The target is a putative enzyme related to lactoylglutathione lyase, from Actinomadura citrea.

Target sequence: MGIRINGIVIDANDLDLLAEFWSRLLGLAITRREDDWISLGPHFAMQKVPEAKGVKNRVHFDLVADDFPQAVALAVELGASPVGEMQEDLWQVWRDPEGNEFCICVS

Starting nanobody, numbered sequentially rather than by an antibody scheme: QVQLQESGGGLVQAGGSLRLSCVASGRISDNNVNVWFRQAPGKERKFVAAIWGDEISYAESVKGRFTISRDNAKNTVHLQMNSLKPEDTAVYYCHSADLRSGEQYWGKGTQVTVSS

This is the structural model for those sequences.
Amino acid sequence: MGIRINGIVIDANDLDLLAEFWSRLLGLAITRREDDWISLGPHFAMQKVPEAKGVKNRVHFDLVADDFPQAVALAVELGASPVGEMQEDLWQVWRDPEGNEFCICVS
Amino acid sequence: QVQLQESGGGLVQAGGSLRLSCVASGRISDNNVNVWFRQAPGKERKFVAAIWGDEISYAESVKGRFTISRDNAKNTVHLQMNSLKPEDTAVYYCHSADLRSGEQYWGKGTQVTVSS
């Protein structure tokens, strides 16, 4: 009997804001909504927590965009911000509305 | 600090055309992603068109009617809007993301009103 990743949970201060961001960025439907929990399908969720983010995350999503200028426009529309220099014209670090780092990569 | 200023908005009849311009106070380059957004009354701001180097993307609702372009010599981004519809009525905002620095810049917006 083995162990496997069941999913990823992002801690959120504003649960609805962060879930809407990731839902719209990734095109994932909200499939469960409770006072302290929102699921985006079977393997991705947000959990409400009182603690603010203090330091750079040590785990992040590495996203690939089929249409990079559209992905940038969508990320900005939804409240993400780019961070620092784009690397080798291949990927850029971004922060979600609560400051969690993730990458958007050119395909 | 770069500042962006939109111009070219106004009142136009359905089926008409407008050309929006966004002039940057500092240099914008092929490393910038330049975006037009729009915001209708009571609605969220929405993506319209984006350009990065030679790559261009449009929102589905404007494909075939709007054309984004960039004039690097003049630090200007344009949005040619043809076959305008009443649902295109919005404040149009110019945005630039500088991927060398991570800086973002916004214009103050220009009103476009399309009457039927």

All the structures and effects described here are computed predictions, and none has been checked by measurement.

The first mutant, R100Y, changes an arginine in the nanobody's CDR3 loop that only grazes the target's Gly84 and Glu85. This variant is predicted to lose much of its affinity relative to the starting design, our baseline. With tyrosine there, no reliable binding arrangement emerges. Such light contacts hardly explain the loss, though the arginine's positive charge may matter near the acidic Glu85.

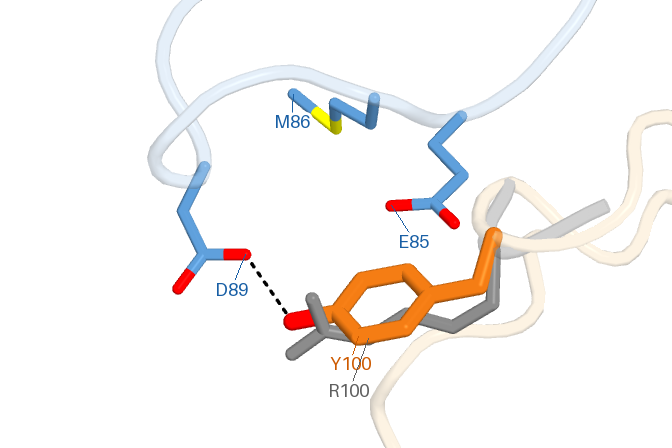
R100Y, with the old side chain in gray, the new one in orange, and target residues Glu85, Met86 and Asp89 in blue. Dashes in these pictures mark polar contacts in a single prediction; only those that persist from model to model count as bonds in the text.

E55K reverses the charge of a CDR2 glutamate that rests against the target's Pro69. What it does, basically, is reduce predicted binding. The lysine still touches Pro69, but elsewhere the salt bridge between binder Lys46 and target Glu77 disappears. The change may shift how the nanobody sits, although the local contacts do not show why.

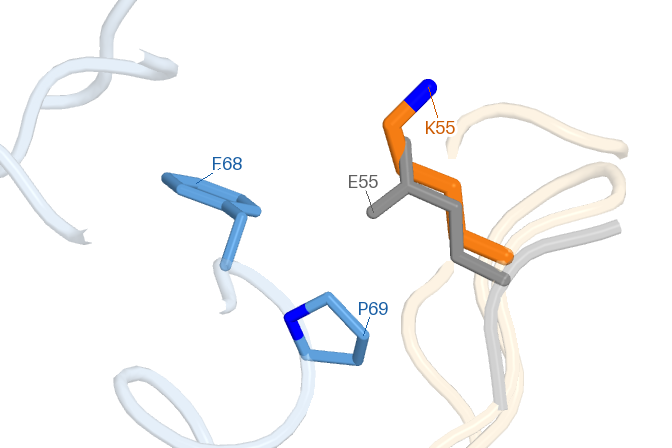
E55K beside the target's Phe68 and Pro69.

Also in CDR2, S57M replaces a serine that hydrogen-bonds to the target's Asp67 and lies against Gln70. Here is the call for S57M: predicted binding is sharply down. The nanobody can no longer be placed with confidence. Methionine has no hydroxyl to offer Asp67, and it probably needs more room than the serine leaves.

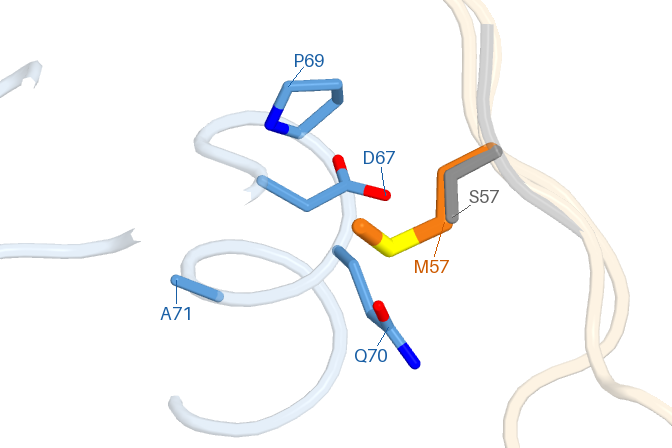
S57M overlaid on the baseline complex, near target Asp67, Pro69 and Gln70.

A97W puts tryptophan in place of a CDR3 alanine that just brushes the target's Val72. The variant's engagement with the target likely fades a great deal. No convincing complex forms in the model, perhaps because the space between this loop and the target cannot hold a double ring.

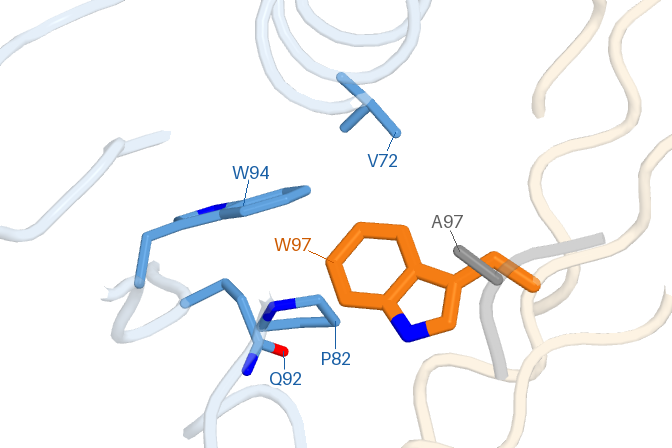
A97W among target residues Val72, Pro82, Gln92 and Trp94.

S57K swaps the binder's serine next to target Asp67 and Gln70 for a positively charged lysine. This variant is expected to lose a large share of its affinity, and its position on the target becomes uncertain. Lysine could in principle pair with aspartate, but a long, flexible chain seems a poor substitute for a short hydrogen bond donor here.

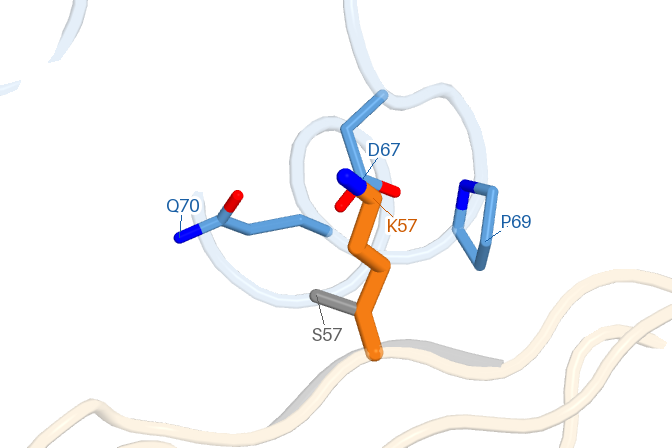
S57K superimposed on the baseline complex, with target Asp67, Pro69 and Gln70.

Q104R alters a CDR3 glutamine that leans on the target's Pro82. In the prediction, what it basically does is cut binding severely. There is no dependable arrangement to inspect, but proline offers a nonpolar ring, and pressing a charged group against it plausibly sheds water with little in return.

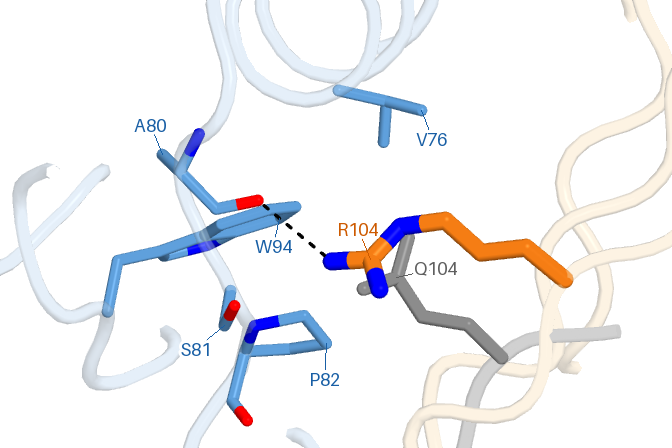
Q104R near the target's Val76, Ser81 and Pro82.

L99E changes a CDR3 leucine that nestles against the target's Phe68, Met86 and Gln92, while its backbone hydrogen-bonds to that of Met86. The call for L99E is that modelled binding is far down. The nanobody finds no clear seat, probably because a carboxylate is costly to bury between an aromatic ring and a methionine.

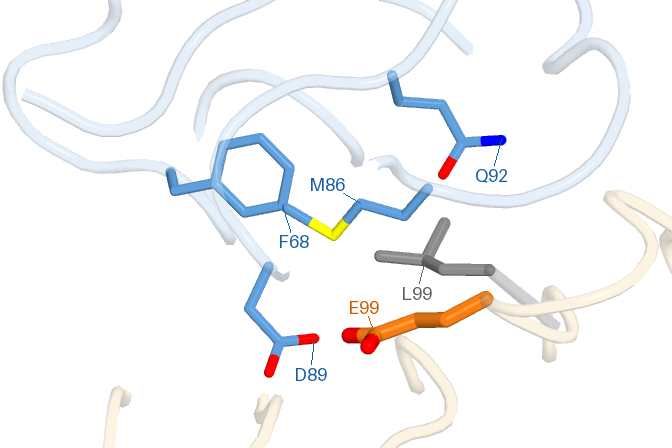
L99E laid onto the baseline complex, with target Phe68, Met86, Asp89 and Gln92.

A50W enlarges a CDR2 alanine that sits against the target's Pro69. Engagement likely falls away steeply, and the model cannot settle on a bound structure. If a methyl group already reaches the target's helix, a tryptophan probably holds the two surfaces apart.

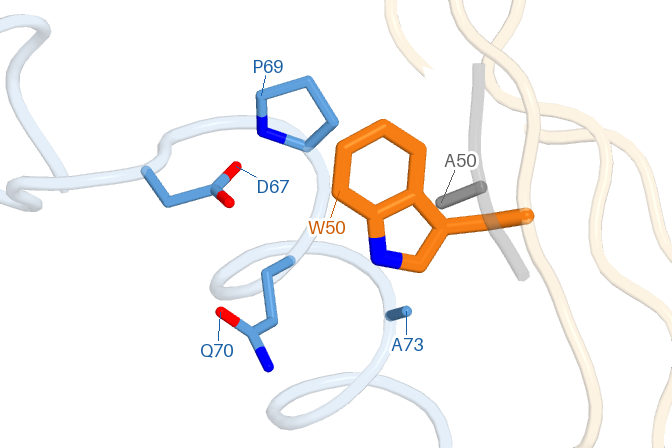
A50W facing target residues Asp67, Pro69, Gln70 and Ala73.

W52R replaces a CDR2 tryptophan that spreads across the target's Phe68, Pro69, Met86 and Val106. The variant is predicted to keep roughly the affinity of the baseline. Arginine retains the contacts with Phe68 and Met86 and gives up the other two. Its long stem and flat charged tip may stand in for part of the ring. With no clear gain, the baseline keeps Trp52.

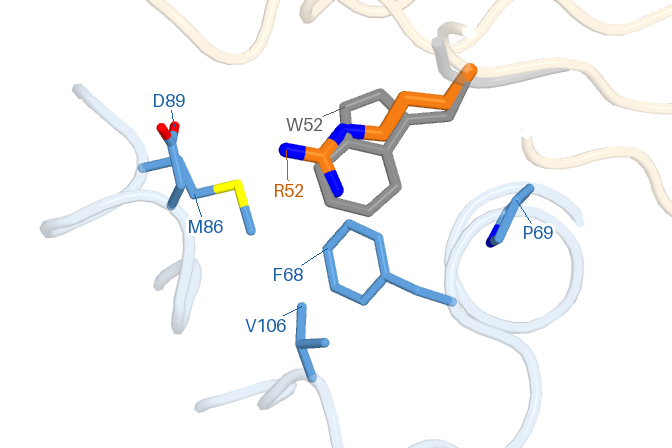
W52R with the target's Phe68, Pro69, Met86 and Val106.

S57W brings an aromatic side chain to the binder position where serine meets target Asp67 and Gln70. Its basic effect is a large reduction in predicted binding, with no trustworthy placement of the nanobody. Three chemically different replacements have now fared alike, which suggests that serine's small size, its hydroxyl or both are what count.

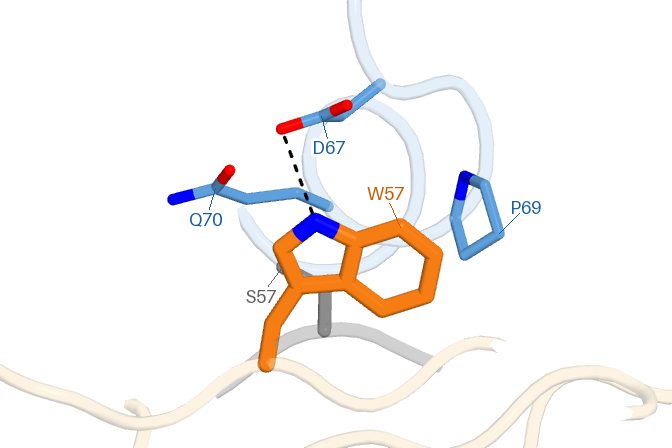
S57W next to target Asp67, Pro69 and Gln70.

E55W exchanges the CDR2 glutamate on the target's Pro69 for tryptophan. Here the call is that computed binding is heavily down, and the complex is poorly defined. Tryptophan and lysine both remove a negative charge that may be useful, and the ring's bulk could account for the larger loss.

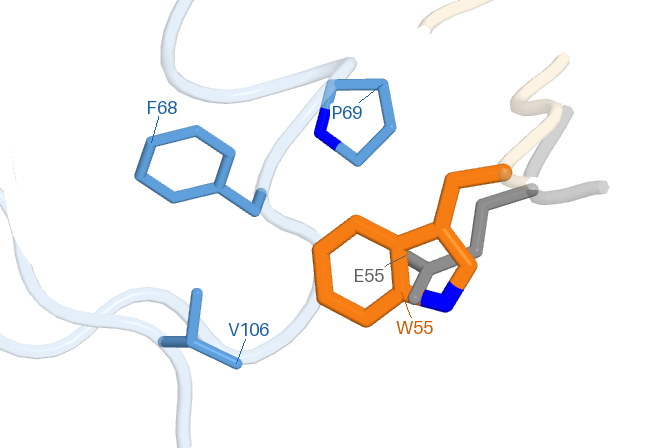
E55W alongside target Phe68, Pro69 and Val106.

In CDR1, V33Q replaces a valine that touches the target's Pro69 and Val72. This variant's hold on the target likely weakens greatly. No firm binding geometry appears. A compact hydrocarbon suits those two nonpolar partners, whereas glutamine is probably too long and too polar.

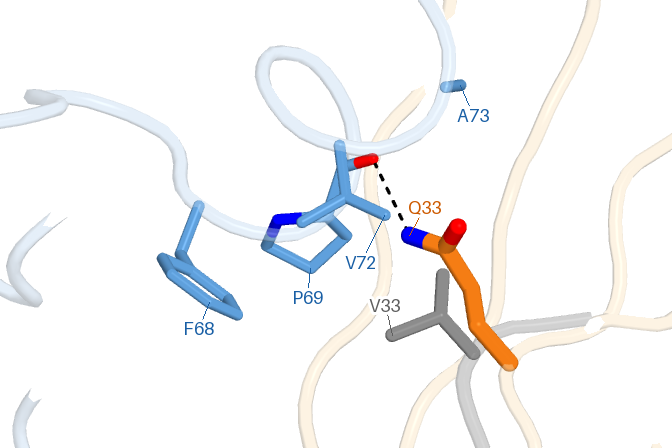
V33Q opposite the target's Phe68, Pro69, Val72 and Ala73.

Q104M puts methionine in place of the CDR3 glutamine lying on the target's Pro82. The variant is predicted to gain affinity. Methionine keeps the Pro82 contact and also reaches target Val76. Similar in length to glutamine but nonpolar, it seems better matched to this greasy patch than either glutamine or arginine. Q104M becomes part of the baseline.

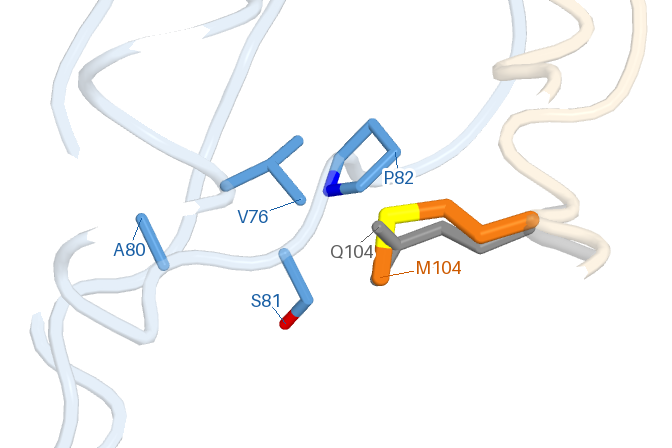
Q104M with target residues Val76, Ala80, Ser81 and Pro82.

On that background, R100L changes the CDR3 arginine, which now makes only glancing contact with the target's Glu85. What it does, basically, is slash predicted binding, leaving the nanobody without a well-defined position. Both an aromatic and an aliphatic replacement have now done so. The sparse contacts offer little explanation, but a lost attraction to Glu85 would fit both.

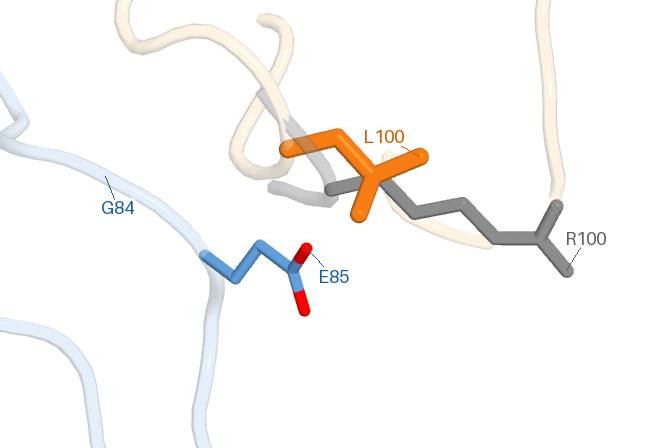
R100L beside the target's Gly84 and Glu85.

G102S adds a side chain to a CDR3 glycine that, in the current baseline, only skims the target's Pro82, Gly84 and Gln92. Here is the call for G102S: predicted binding is up. Serine fits against target Pro82, Val83 and Gly84, and it hydrogen-bonds to the backbones of the latter two and to Gln92. The binder's Leu99 also gains a backbone hydrogen bond to Gln92. A small polar side chain appears to fill a gap and tie the two loops together. The baseline now carries Q104M+G102S.

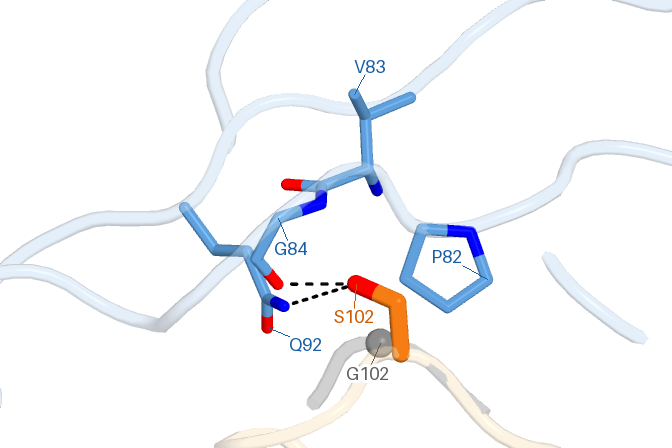
G102S amid target Pro82, Val83, Gly84 and Gln92.

V35T trades a methyl for a hydroxyl on a CDR1 valine that contacts the target's Ala73. Engagement likely remains about steady. Threonine touches Ala73 only faintly. Binder Ser57 gains a hydrogen bond to target Gln70, while binder Lys46 loses its salt bridge to Glu77 and Met104 loses a contact with target Ser81. The similar shape may make threonine tolerable, with the other shifts roughly cancelling. The change is not kept.

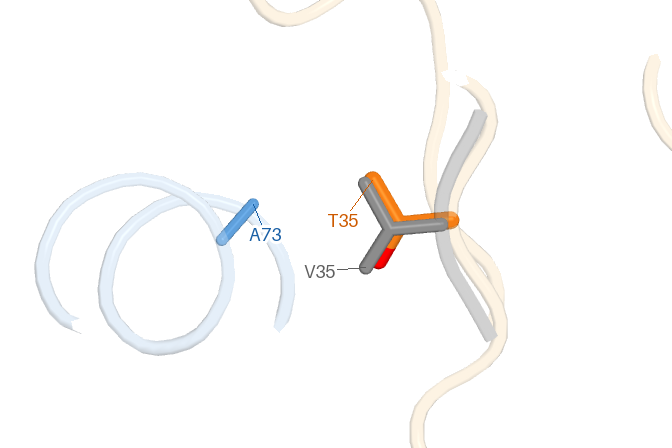
V35T next to the target's Ala73.

L99T shortens the CDR3 leucine that lies against target Phe68, Met86 and Gln92. The variant is expected to lose affinity. Threonine preserves the packing and backbone hydrogen bond with Met86 but lets go of Phe68 and Gln92. Binder Ser102 also loses its hydrogen bonds to the target, although its neighbor Ser101 picks up a backbone bond to Gln92. Together with L99E, this suggests that leucine's nonpolar bulk anchors the surrounding loop.

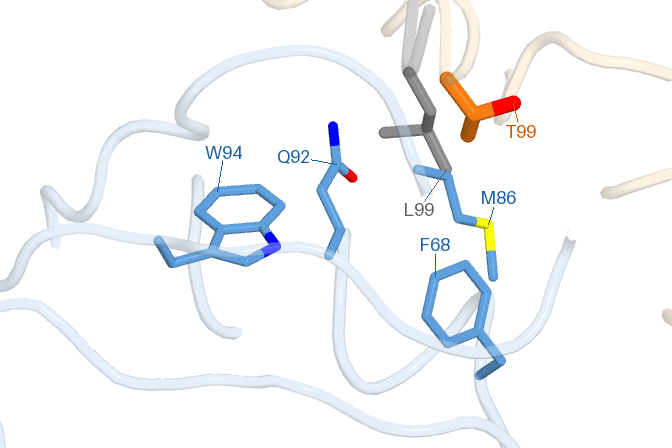
L99T among the target's Phe68, Met86, Gln92 and Trp94.

M104F substitutes phenylalanine for the binder's methionine, which now lies across target Val76, Ser81 and Pro82. Basically, it reduces modelled binding drastically, and no credible bound arrangement remains. Being nonpolar is apparently not enough here: methionine can bend to follow the surface, where a broad, rigid ring probably cannot.

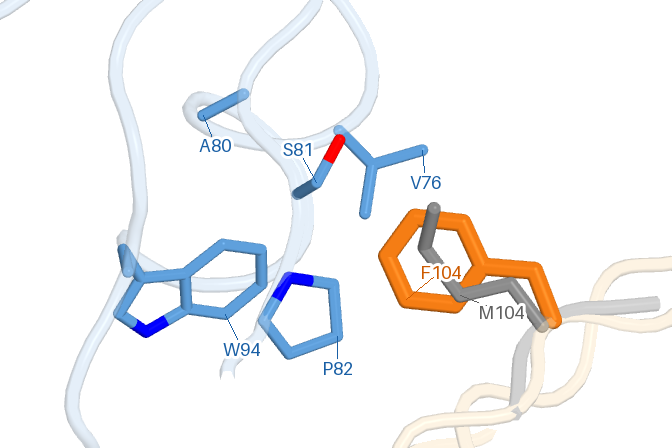
M104F near target Val76, Ser81, Pro82 and Trp94.

I28G removes the side chain of a CDR1 isoleucine that has no lasting contact with the target. The call for I28G is that predicted binding is up. Glycine makes no lasting contact either, so the contacts do not explain the gain. Its backbone freedom might let CDR1 take a more suitable shape, but that is a guess. The change joins the baseline.

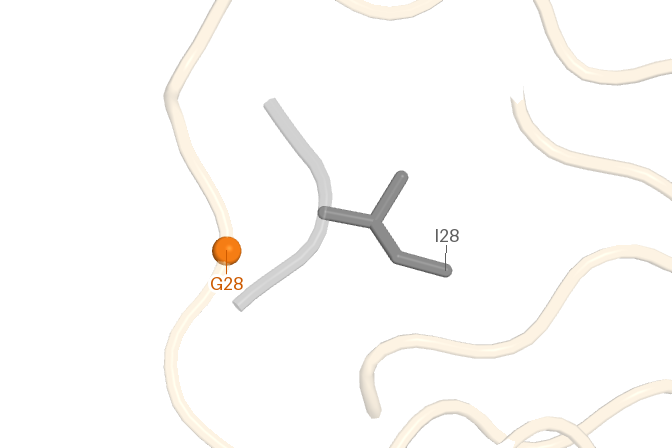
I28G, with the previous binder overlaid on the new complex and no target residue near enough to draw.

The best design overall is therefore I28G+G102S+Q104M. It is predicted to bind far better than the starting nanobody, and its interface is modelled with confidence. In that complex, binder Arg100 forms a salt bridge with target Glu85, which supports the idea that its charge matters.

Final sequence: QVQLQESGGGLVQAGGSLRLSCVASGRGSDNNVNVWFRQAPGKERKFVAAIWGDEISYAESVKGRFTISRDNAKNTVHLQMNSLKPEDTAVYYCHSADLRSSEMYWGKGTQVTVSS

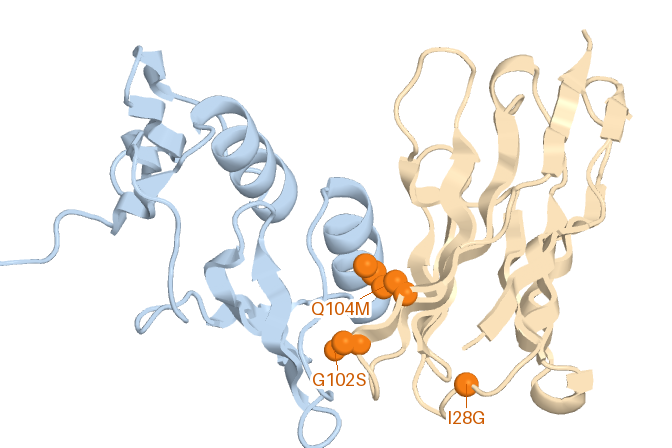
The whole final complex, with the target in pale blue, the binder in pale orange and the side chains that differ from the start as orange spheres.

The predictions favor a binder that fits closely over two parts of this target, the helix from Phe68 to Glu77 and the loop from Ala80 to Met86. Against the helix, they favor compact binder residues: nonpolar Val33 and Ala50, valine or threonine at 35, and Ser57 to hydrogen-bond with nearby target Asp67. Glutamate is preferred to lysine or tryptophan at 55, while 52 accepts either tryptophan or arginine over target Phe68 and Met86. The framework's Phe37, Phe47 and Trp106 also cover the helix, and binder Glu44 and Lys46 pair with target Arg24 and Glu77, respectively, though no mutant tests these five.

Along the target's loop, the predictions favor a CDR3 with leucine at 99 as a nonpolar anchor, arginine at 100 facing Glu85, serine at 102 to bond with the target's backbone and Gln92, and a flexible methionine at 104 over Val76 and Pro82. Away from the interface, they prefer glycine to isoleucine at binder position 28. They argue against bulky side chains at 50, 57 and 97, polar replacements at 33 and 99, uncharged replacements at 100, and a positive charge or rigid ring at 104.